# Antibody Fv mutants against a STAS domain-containing protein

Target, a STAS domain-containing protein from Nonomuraea: MLPFTLSCQHLPGGAVISVVGDVDATTSAHLDAYIAQLRRAPGDHLVFNLQKMPFLDSSGLNVLLNARKLAHQHGGEIHLANIQPAPARMLQITGVGQFLPLYDTLGHAITAMLAFARPRPPAAPETRGDVSV

Starting Fv, numbered sequentially along each chain: VH: QVQLQQSGPELVKPGVSVKISCKASGYTSPFDQMYWVKQRPGQGLEWIGWILPGYGLTKYNEKFKGKATLTADTSSSTASMQLSSLTSEDSAVYFCARRDTDGMDYWGQGTSVTVSS VL: DIVLTQSPASLAVSLGQRATISCRASESLFNYGLADLNWYQQKPGQPPKLLIYRASNLASGIPARFSGSGSRTDFTLTINPVEADDVATYYCQQNTQGTSTFGSGTKLEIK

A model of the two together, with the target as the first chain:
Amino acid sequence: MLPFTLSCQHLPGGAVISVVGDVDATTSAHLDAYIAQLRRAPGDHLVFNLQKMPFLDSSGLNVLLNARKLAHQHGGEIHLANIQPAPARMLQITGVGQFLPLYDTLGHAITAMLAFARPRPPAAPETRGDVSV
Amino acid sequence: QVQLQQSGPELVKPGVSVKISCKASGYTSPFDQMYWVKQRPGQGLEWIGWILPGYGLTKYNEKFKGKATLTADTSSSTASMQLSSLTSEDSAVYFCARRDTDGMDYWGQGTSVTVSS
Amino acid sequence: DIVLTQSPASLAVSLGQRATISCRASESLFNYGLADLNWYQQKPGQPPKLLIYRASNLASGIPARFSGSGSRTDFTLTINPVEADDVATYYCQQNTQGTSTFGSGTKLEIK
Repeated sequence: MLPFTLSCQHLPGGAVISVVGDVDATTSAHLDAYIAQLRRAPGDHLVFNLQKMPFLDSSGLNVLLNARKLAHQHGGEIHLANIQPAPARMLQITGVGQFLPLYDTLGHAITAMLAFARPRPPAAPETRGDVSV
Repeated sequence: QVQLQQSGPELVKPGVSVKISCKASGYTSPFDQMYWVKQRPGQGLEWIGWILPGYGLTKYNEKFKGKATLTADTSSSTASMQLSSLTSEDSAVYFCARRDTDGMDYWGQGTSVTVSS
Repeated sequence: DIVLTQSPASLAVSLGQRATISCRASESLFNYGLADLNWYQQKPGQPPKLLIYRASNLASGIPARFSGSGSRTDFTLTINPVEADDVATYYCQQNTQGTSTFGSGTKLEIK
């Protein structure tokens, strides 16, 4: 069994969480507790570096969606970087990938997080009602 | 086995709203999508939108934004669609369907809505 | 929006022969090694019934004479051999990017 390992780097407005190993029914509670422990404010942005996460099941997806829910309630967001094909297929199959922003690189995800921490840009011309919760 | 039971036919006047319910038996994963489809007489199928009941996440066909509102009550295993400001163009059969993560789906029997002056 | 173009609009086939129905997408449906393109059968007065999901997977309870193939933009439903019970309208459907569209339908009749 590949060792399940979590690490964190705090940044202005949130944190980067690196996930190594499978996120499944045996590890998802550990991830959930880790997020709760590291989070300094409920509106923190969370960037997940998923380069070394080869597997994600429904229990892990539940942890990510609940983390998203708390962040969204307080003006934050979660960001997923370097997702591998199998976890990405899970997001596609469930249809929830459009609610979990995906980035090709960790740098792109961090840039997006920092852009949210800046003064708000001019409002978009339209409401995004199709992705609201 | 999942079964979906939709509410009965509606005959309504223009300008009112109607709420169609879809009750599931044999509950499944909170990641099962509940989605809605419109079919006018003699015509094809038109996707309205979906809801992920466990999380309240919704996605709509742009054509139906402002027309349809999707909700779900997980305690009663019931999804609902409200159609507002009805016109004759809204006269159709409306189906609910549930798609599981394995790709199988299950359809309700359809609810006929007739909008007449 | 992704447009699905079905051809032909109607098809008449002799019993025991092969029927082939085409569905073409206006852009690729291929993401992360799969295409979320589905095939449905609908008979009058009934809800649609799933035949094929994710391009090529046979739905539970569907006879093996139904099959699906294709990739990216070009998809095919094959019925071989055609039986009398197959008289229906057939629709393709896609669920790319969390939105869905249906093809316009193909009516199958027995010659």

All structures and binding effects here are computed rather than measured, and they may be mistaken.

## 1. Heavy-chain Pro30Ile and Gly54Ser

In terms of predicted binding, heavy-chain Pro30Ile with Gly54Ser is an improvement over the starting design. Neither original residue makes steady contact, whereas Ile30 in CDR-H1 grazes target Asn62 and Ser54 in CDR-H2 brushes target Lys69.

The pose shifts: heavy-chain Gln33 gains a hydrogen bond to the target's Gly95 backbone and packs against Gly95 and Phe99, while heavy-chain Trp50 leaves Gly95. This reseating may matter more than the light new contacts. Both replacements carry forward in the new incumbent.

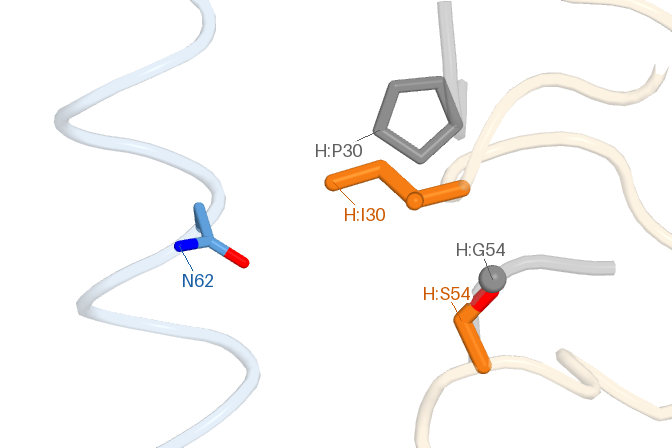
Heavy-chain Pro30Ile and Gly54Ser near target Asn62, with old side chains gray, new ones orange and the target blue. The close-ups each come from a single predicted structure, whose polar contacts are dashed; the text counts only contacts that most of the models share.

## 2. Heavy-chain Tyr55Phe and Leu57Arg

The binder is altered in CDR-H2 by heavy-chain Tyr55Phe and Leu57Arg. Its predicted grip is greatly loosened. In the incumbent, Tyr55 hydrogen-bonds to target Asn62 and rests on Leu65 and Asn66, while Leu57 meets target Arg68, His72 and Phe99. The mutant has no reliable pose. Losing the hydroxyl or placing a positive charge beside Arg68 could each be responsible.

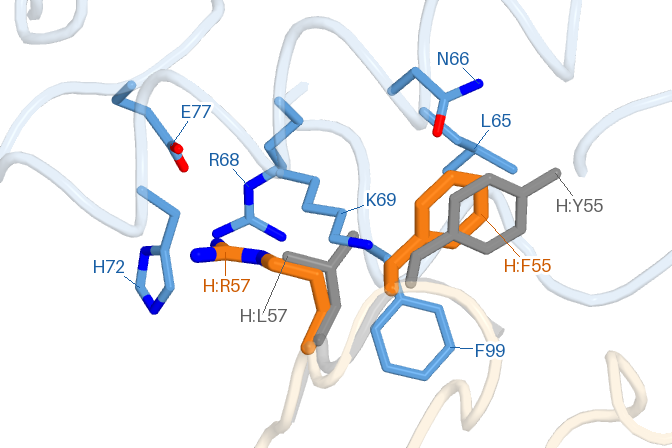
Heavy-chain Tyr55Phe and Leu57Arg overlaid on the incumbent's pose, with target Leu65, Asn66, Arg68, His72 and Phe99.

## 3. Heavy-chain Ser54Arg

With heavy-chain Ser54Arg engineered in, the target is expected to find this binder a far looser partner. Ser54 only skims target Lys69, yet the mutant cannot be placed with confidence. A long, positive side chain plausibly crowds or repels that lysine. Serine stays.

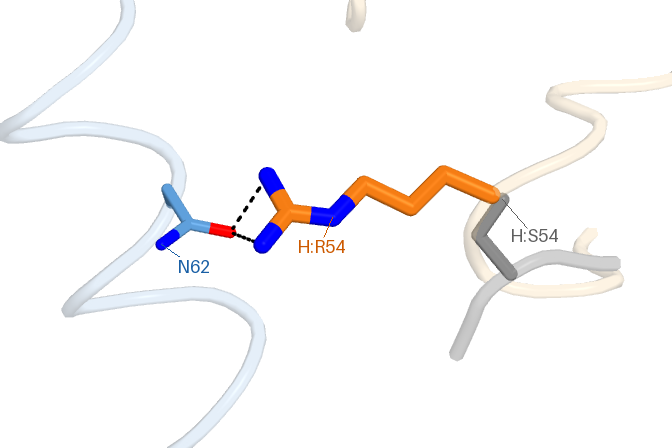
Heavy-chain Ser54Arg near target Asn62.

## 4. Heavy-chain Leu57Gly and light-chain Tyr32Met

Modelled binding under heavy-chain Leu57Gly and light-chain Tyr32Met is severely impaired. Glycine removes the side chain lying against target Arg68, His72 and Phe99, and methionine replaces a CDR-L1 ring resting on target Ile83 and Ala88. No dependable pose emerges, so lost packing at either site is only a likely explanation.

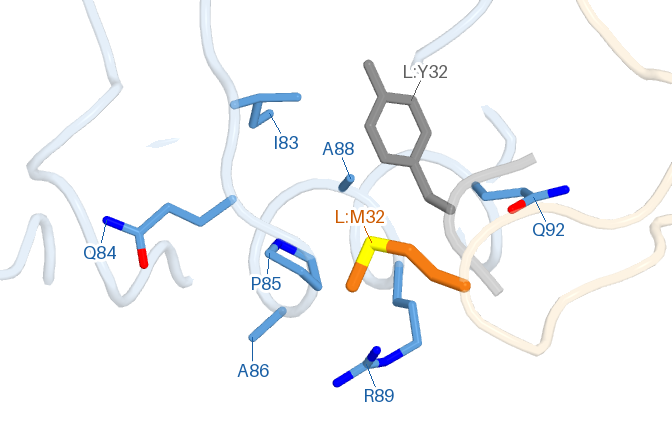
Light-chain Tyr32Met overlaid on the incumbent's pose, with target Ile83, Pro85, Ala88 and Arg89.

## 5. Heavy-chain Arg99Glu and light-chain Leu34Ile

In the mutant with heavy-chain Arg99Glu and light-chain Leu34Ile, the computed interaction is greatly weakened. Leu34 in CDR-L1 lies against target Arg89, Gln92 and Ile93, with a backbone hydrogen bond to Gln92. Arg99 in CDR-H3 has no steady target contact, although its charge reversal is the harsher change. Without a trustworthy pose, the contacts cannot settle the cause.

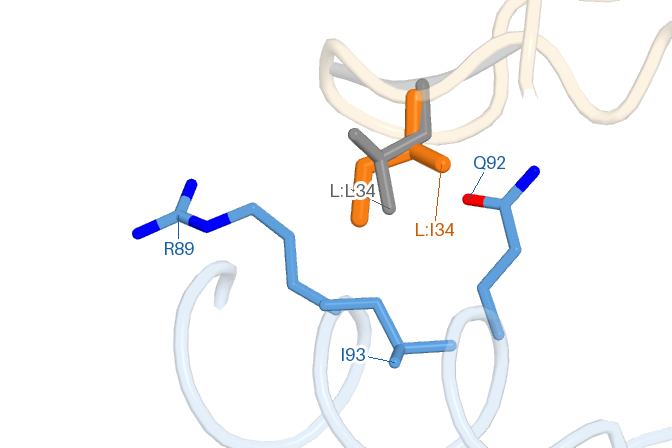
Light-chain Leu34Ile overlaid on the incumbent's pose, with target Arg89, Gln92 and Ile93.

## 6. Heavy-chain Leu57Phe

For predicted binding, heavy-chain Leu57Phe is an improvement over the incumbent. The ring keeps leucine's contacts with target Arg68 and Phe99, gives up His72 and adds Leu65 and Lys69. Heavy-chain Lys59 also gains a hydrogen bond to the backbone of target Gln98. A broad aromatic face probably suits this patch of hydrophobic residues and aliphatic arginine and lysine stems. Phe57 carries forward.

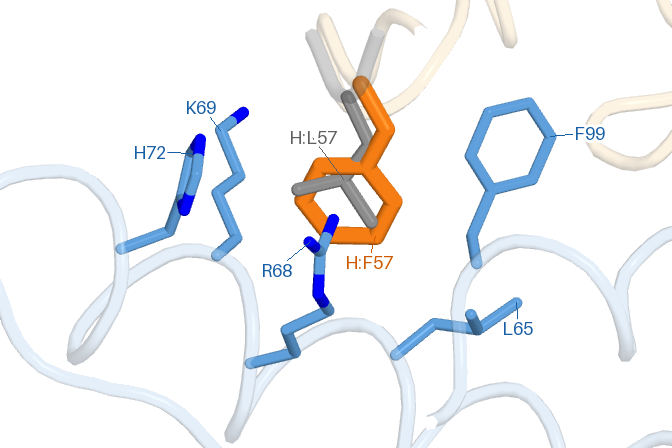
Heavy-chain Leu57Phe among target Leu65, Arg68, Lys69, His72 and Phe99.

## 7. Heavy-chain Leu52Gly and Tyr55Ser

The binder receives heavy-chain Leu52Gly and Tyr55Ser. Its modelled grip becomes far looser. In the incumbent, Leu52 sits against target Leu65, Val96 and Phe99, and Tyr55 covers target Leu65 while hydrogen-bonding to Asn62. The mutant finds no convincing pose, probably because shrinking both side chains strips much of the nonpolar surface from CDR-H2.

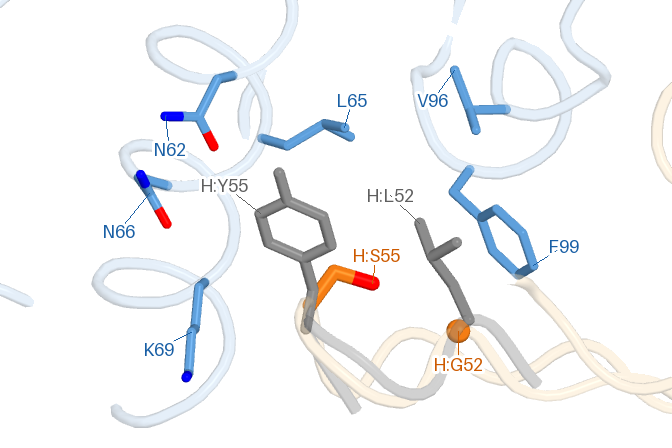
Heavy-chain Leu52Gly and Tyr55Ser overlaid on the incumbent's pose, with target Asn62, Leu65, Val96 and Phe99.

## 8. Heavy-chain Asp102Arg and light-chain Leu34Ile

If heavy-chain Asp102Arg and light-chain Leu34Ile are introduced, the target is predicted to find the binder a tighter partner. Ile34 retains packing with target Arg89, Gln92 and Ile93 but loses the backbone hydrogen bond. Position 102 in CDR-H3 makes no steady contact before or after. Elsewhere, heavy-chain Ile30 settles against target Asn62, and light-chain Asn31 against target Gln92.

The gain may be indirect, and neither replacement can be credited alone. Both carry forward. The tolerance of Ile34 here suggests that Arg99Glu drives the loss in mutant 5.

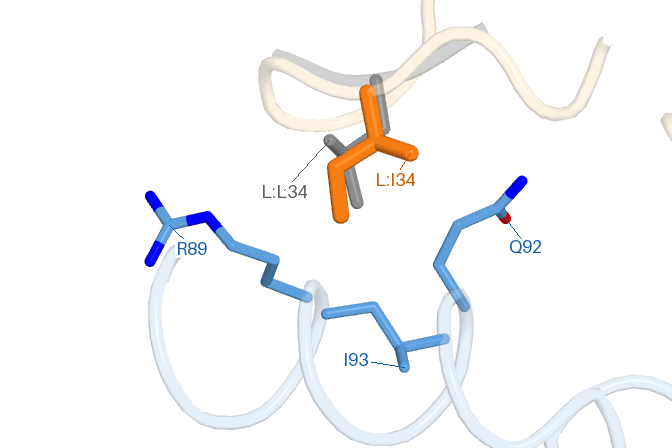
Light-chain Leu34Ile beside target Arg89, Gln92 and Ile93.

## 9. Light-chain Gln97Arg

Predicted binding under light-chain Gln97Arg is essentially preserved. Neither side chain at this CDR-L3 position steadily touches the target, which probably explains why the added charge matters little. The incumbent keeps glutamine.

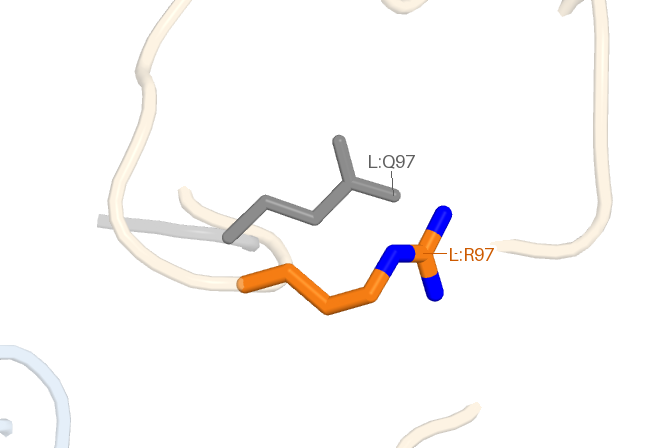
Light-chain Gln97Arg, with no target residue close enough to draw.

## 10. Light-chain Asn31Leu and Ile34Arg

In the mutant with light-chain Asn31Leu and Ile34Arg, the modelled interaction is weakened. Asn31 both packs against and hydrogen-bonds to target Gln92, whereas leucine offers only a backbone bond. Arg34 touches Gln92 and makes a backbone bond to it, but loses packing with target Arg89 and Ile93. Its positive charge lies near Arg89, a likely repulsion. A new contact between light-chain Tyr32 and target Leu102 does not compensate.

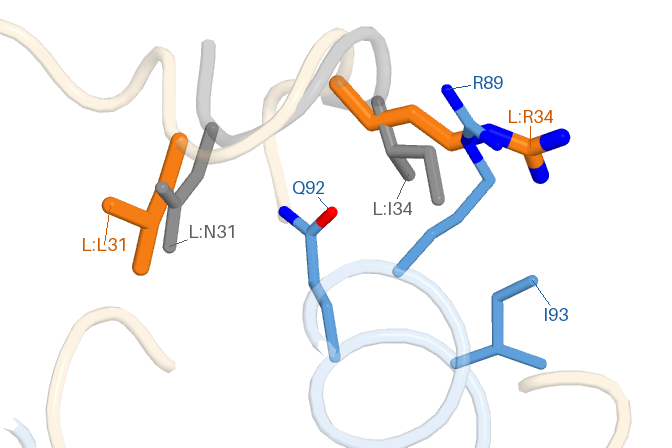
Light-chain Asn31Leu and Ile34Arg beside target Arg89, Gln92 and Ile93.

## 11. Heavy-chain Ser54Asn and Phe57Asp

In terms of computed binding, heavy-chain Ser54Asn with Phe57Asp is a large step backward from the incumbent. Aspartate might seem to complement target Arg68 and Lys69, but it removes the ring lying against them and Phe99. With no reliable pose, the inference that packing outweighs charge is tentative, since the larger Asn54 near Lys69 could also hurt.

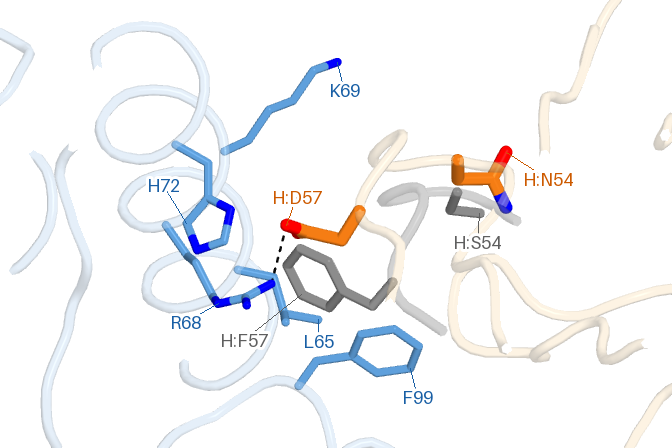
Heavy-chain Ser54Asn and Phe57Asp with target Leu65, Arg68, Lys69, His72 and Phe99.

## 12. Heavy-chain Phe31Val and light-chain Thr99Leu

The binder is altered by heavy-chain Phe31Val and light-chain Thr99Leu. Its expected grip is loosened. Phe31 in CDR-H1 spans target Ser58, Leu61, Asn62 and Leu65, while valine reaches only Leu61. Heavy-chain Gln33, Leu52 and Thr101 pick up target Val96, Leu65 and Thr94 respectively, without making up the difference. Light-chain position 99 has no steady contact either way, so the missing ring is the likelier cause.

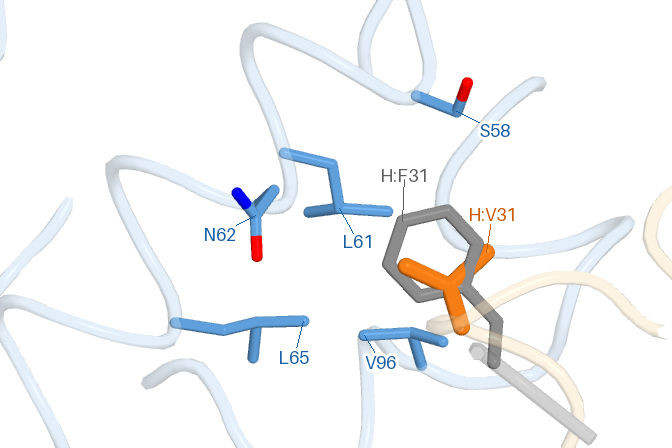
Heavy-chain Phe31Val with target Ser58, Leu61, Asn62, Leu65 and Val96.

## 13. Light-chain Asn31Trp and Ile34Trp

With light-chain Asn31Trp and Ile34Trp built in, the target is predicted to find the binder a looser partner. Trp31 reaches target Ala88, Gln92 and Leu102 but forfeits the Gln92 hydrogen bond. Trp34 holds target Arg89 and Gln92 but loses Ile93. The pose shifts, and light-chain Tyr32 meets target Ile83 and hydrogen-bonds to its backbone. The added bulk seems to displace a better fit.

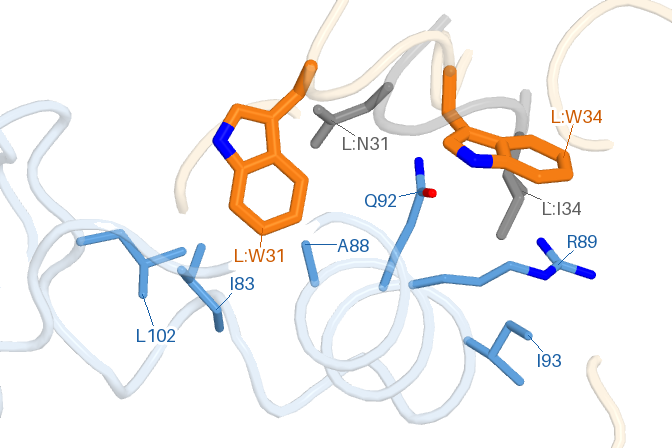
Light-chain Asn31Trp and Ile34Trp with target Ile83, Ala88, Arg89, Gln92, Ile93 and Leu102.

## 14. Heavy-chain Tyr55Leu and light-chain Gly98Tyr

Computed binding under heavy-chain Tyr55Leu and light-chain Gly98Tyr is badly impaired. Leucine cannot reproduce the Tyr55 hydrogen bond to target Asn62. Gly98 in CDR-L3 just reaches target Gln98, so a tyrosine there may lack room. The mutant's placement is too uncertain to separate these explanations.

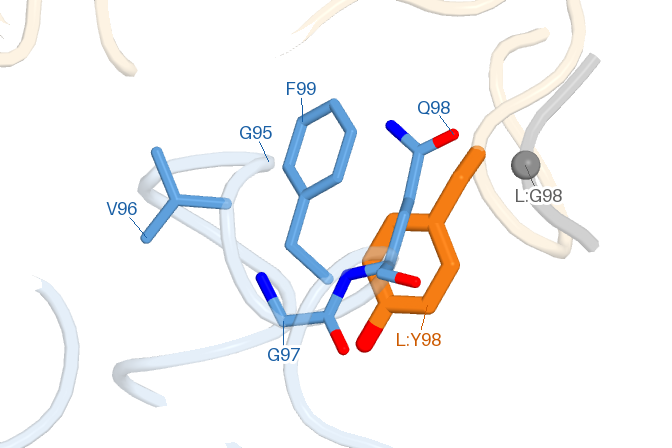
Light-chain Gly98Tyr overlaid on the incumbent's pose, with target Gly95 through Phe99.

## 15. Heavy-chain Arg99Tyr and light-chain Tyr32Arg

In the mutant with heavy-chain Arg99Tyr and light-chain Tyr32Arg, the predicted interaction is greatly weakened. In the incumbent, Arg99 skims target Gln92 through Gly95, and Tyr32 lies against target Pro85, Ala88 and Arg89. No credible pose results. Trading the ring for a positive charge near Arg89 may be costly, as may disturbing CDR-H3.

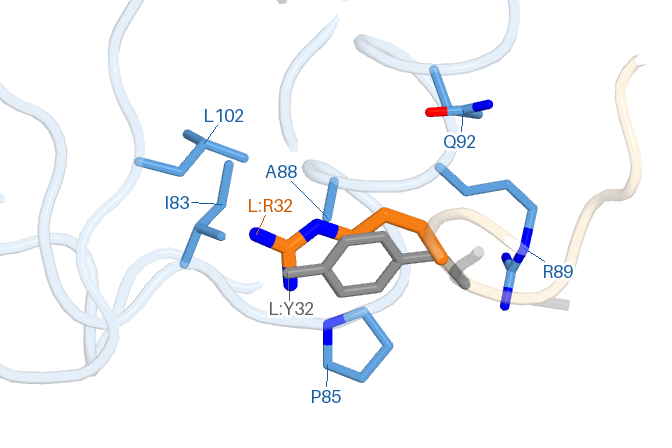
Light-chain Tyr32Arg overlaid on the incumbent's pose, with target Pro85, Ala88, Arg89 and Gln92.

## The resulting design

The best design carries heavy-chain Pro30Ile, Gly54Ser, Leu57Phe and Asp102Arg with light-chain Leu34Ile. It is predicted to bind far better than the start, through a confidently modelled interface.

Its sequence: VH: QVQLQQSGPELVKPGVSVKISCKASGYTSIFDQMYWVKQRPGQGLEWIGWILPSYGFTKYNEKFKGKATLTADTSSSTASMQLSSLTSEDSAVYFCARRDTRGMDYWGQGTSVTVSS VL: DIVLTQSPASLAVSLGQRATISCRASESLFNYGIADLNWYQQKPGQPPKLLIYRASNLASGIPARFSGSGSRTDFTLTINPVEADDVATYYCQQNTQGTSTFGSGTKLEIK

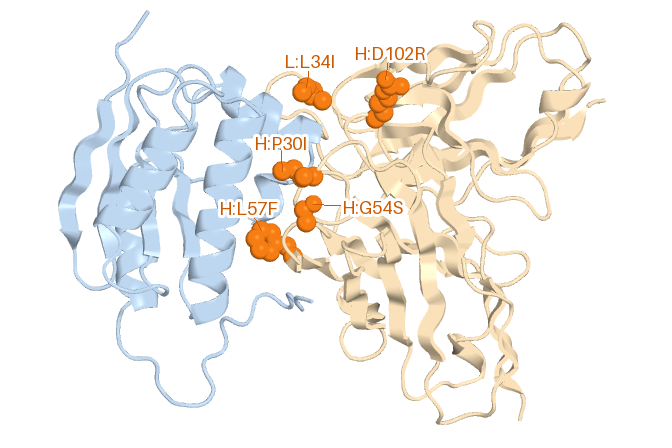
The final complex, with the target pale blue, the binder pale orange and the changed side chains as orange spheres.

## What this target wants

The predictions favor aromatic and hydrophobic heavy-chain residues over target Leu61, Leu65, Val96 and Phe99. Phe57 has the clearest support, because it is tested alone. Paired replacements argue for keeping Phe31, Leu52 and Tyr55, which also hydrogen-bonds to target Asn62. Heavy-chain Ile30 adds packing on that asparagine, and heavy-chain Gln33 bonds to the backbone of target Thr94.

Along target Ala88 to Ile93, the predictions favor light-chain Asn31 for hydrogen bonding, an aromatic Tyr32 and a moderately sized aliphatic residue at 34.

They disfavor arginine at heavy-chain 54. On paired evidence, they also disfavor charge or glycine at heavy-chain 57, replacing heavy-chain Arg99, tryptophans at light-chain 31 and 34, and positive charge facing target Arg89. Around this target's basic residues, uncharged, well-fitted side chains fare best in the models.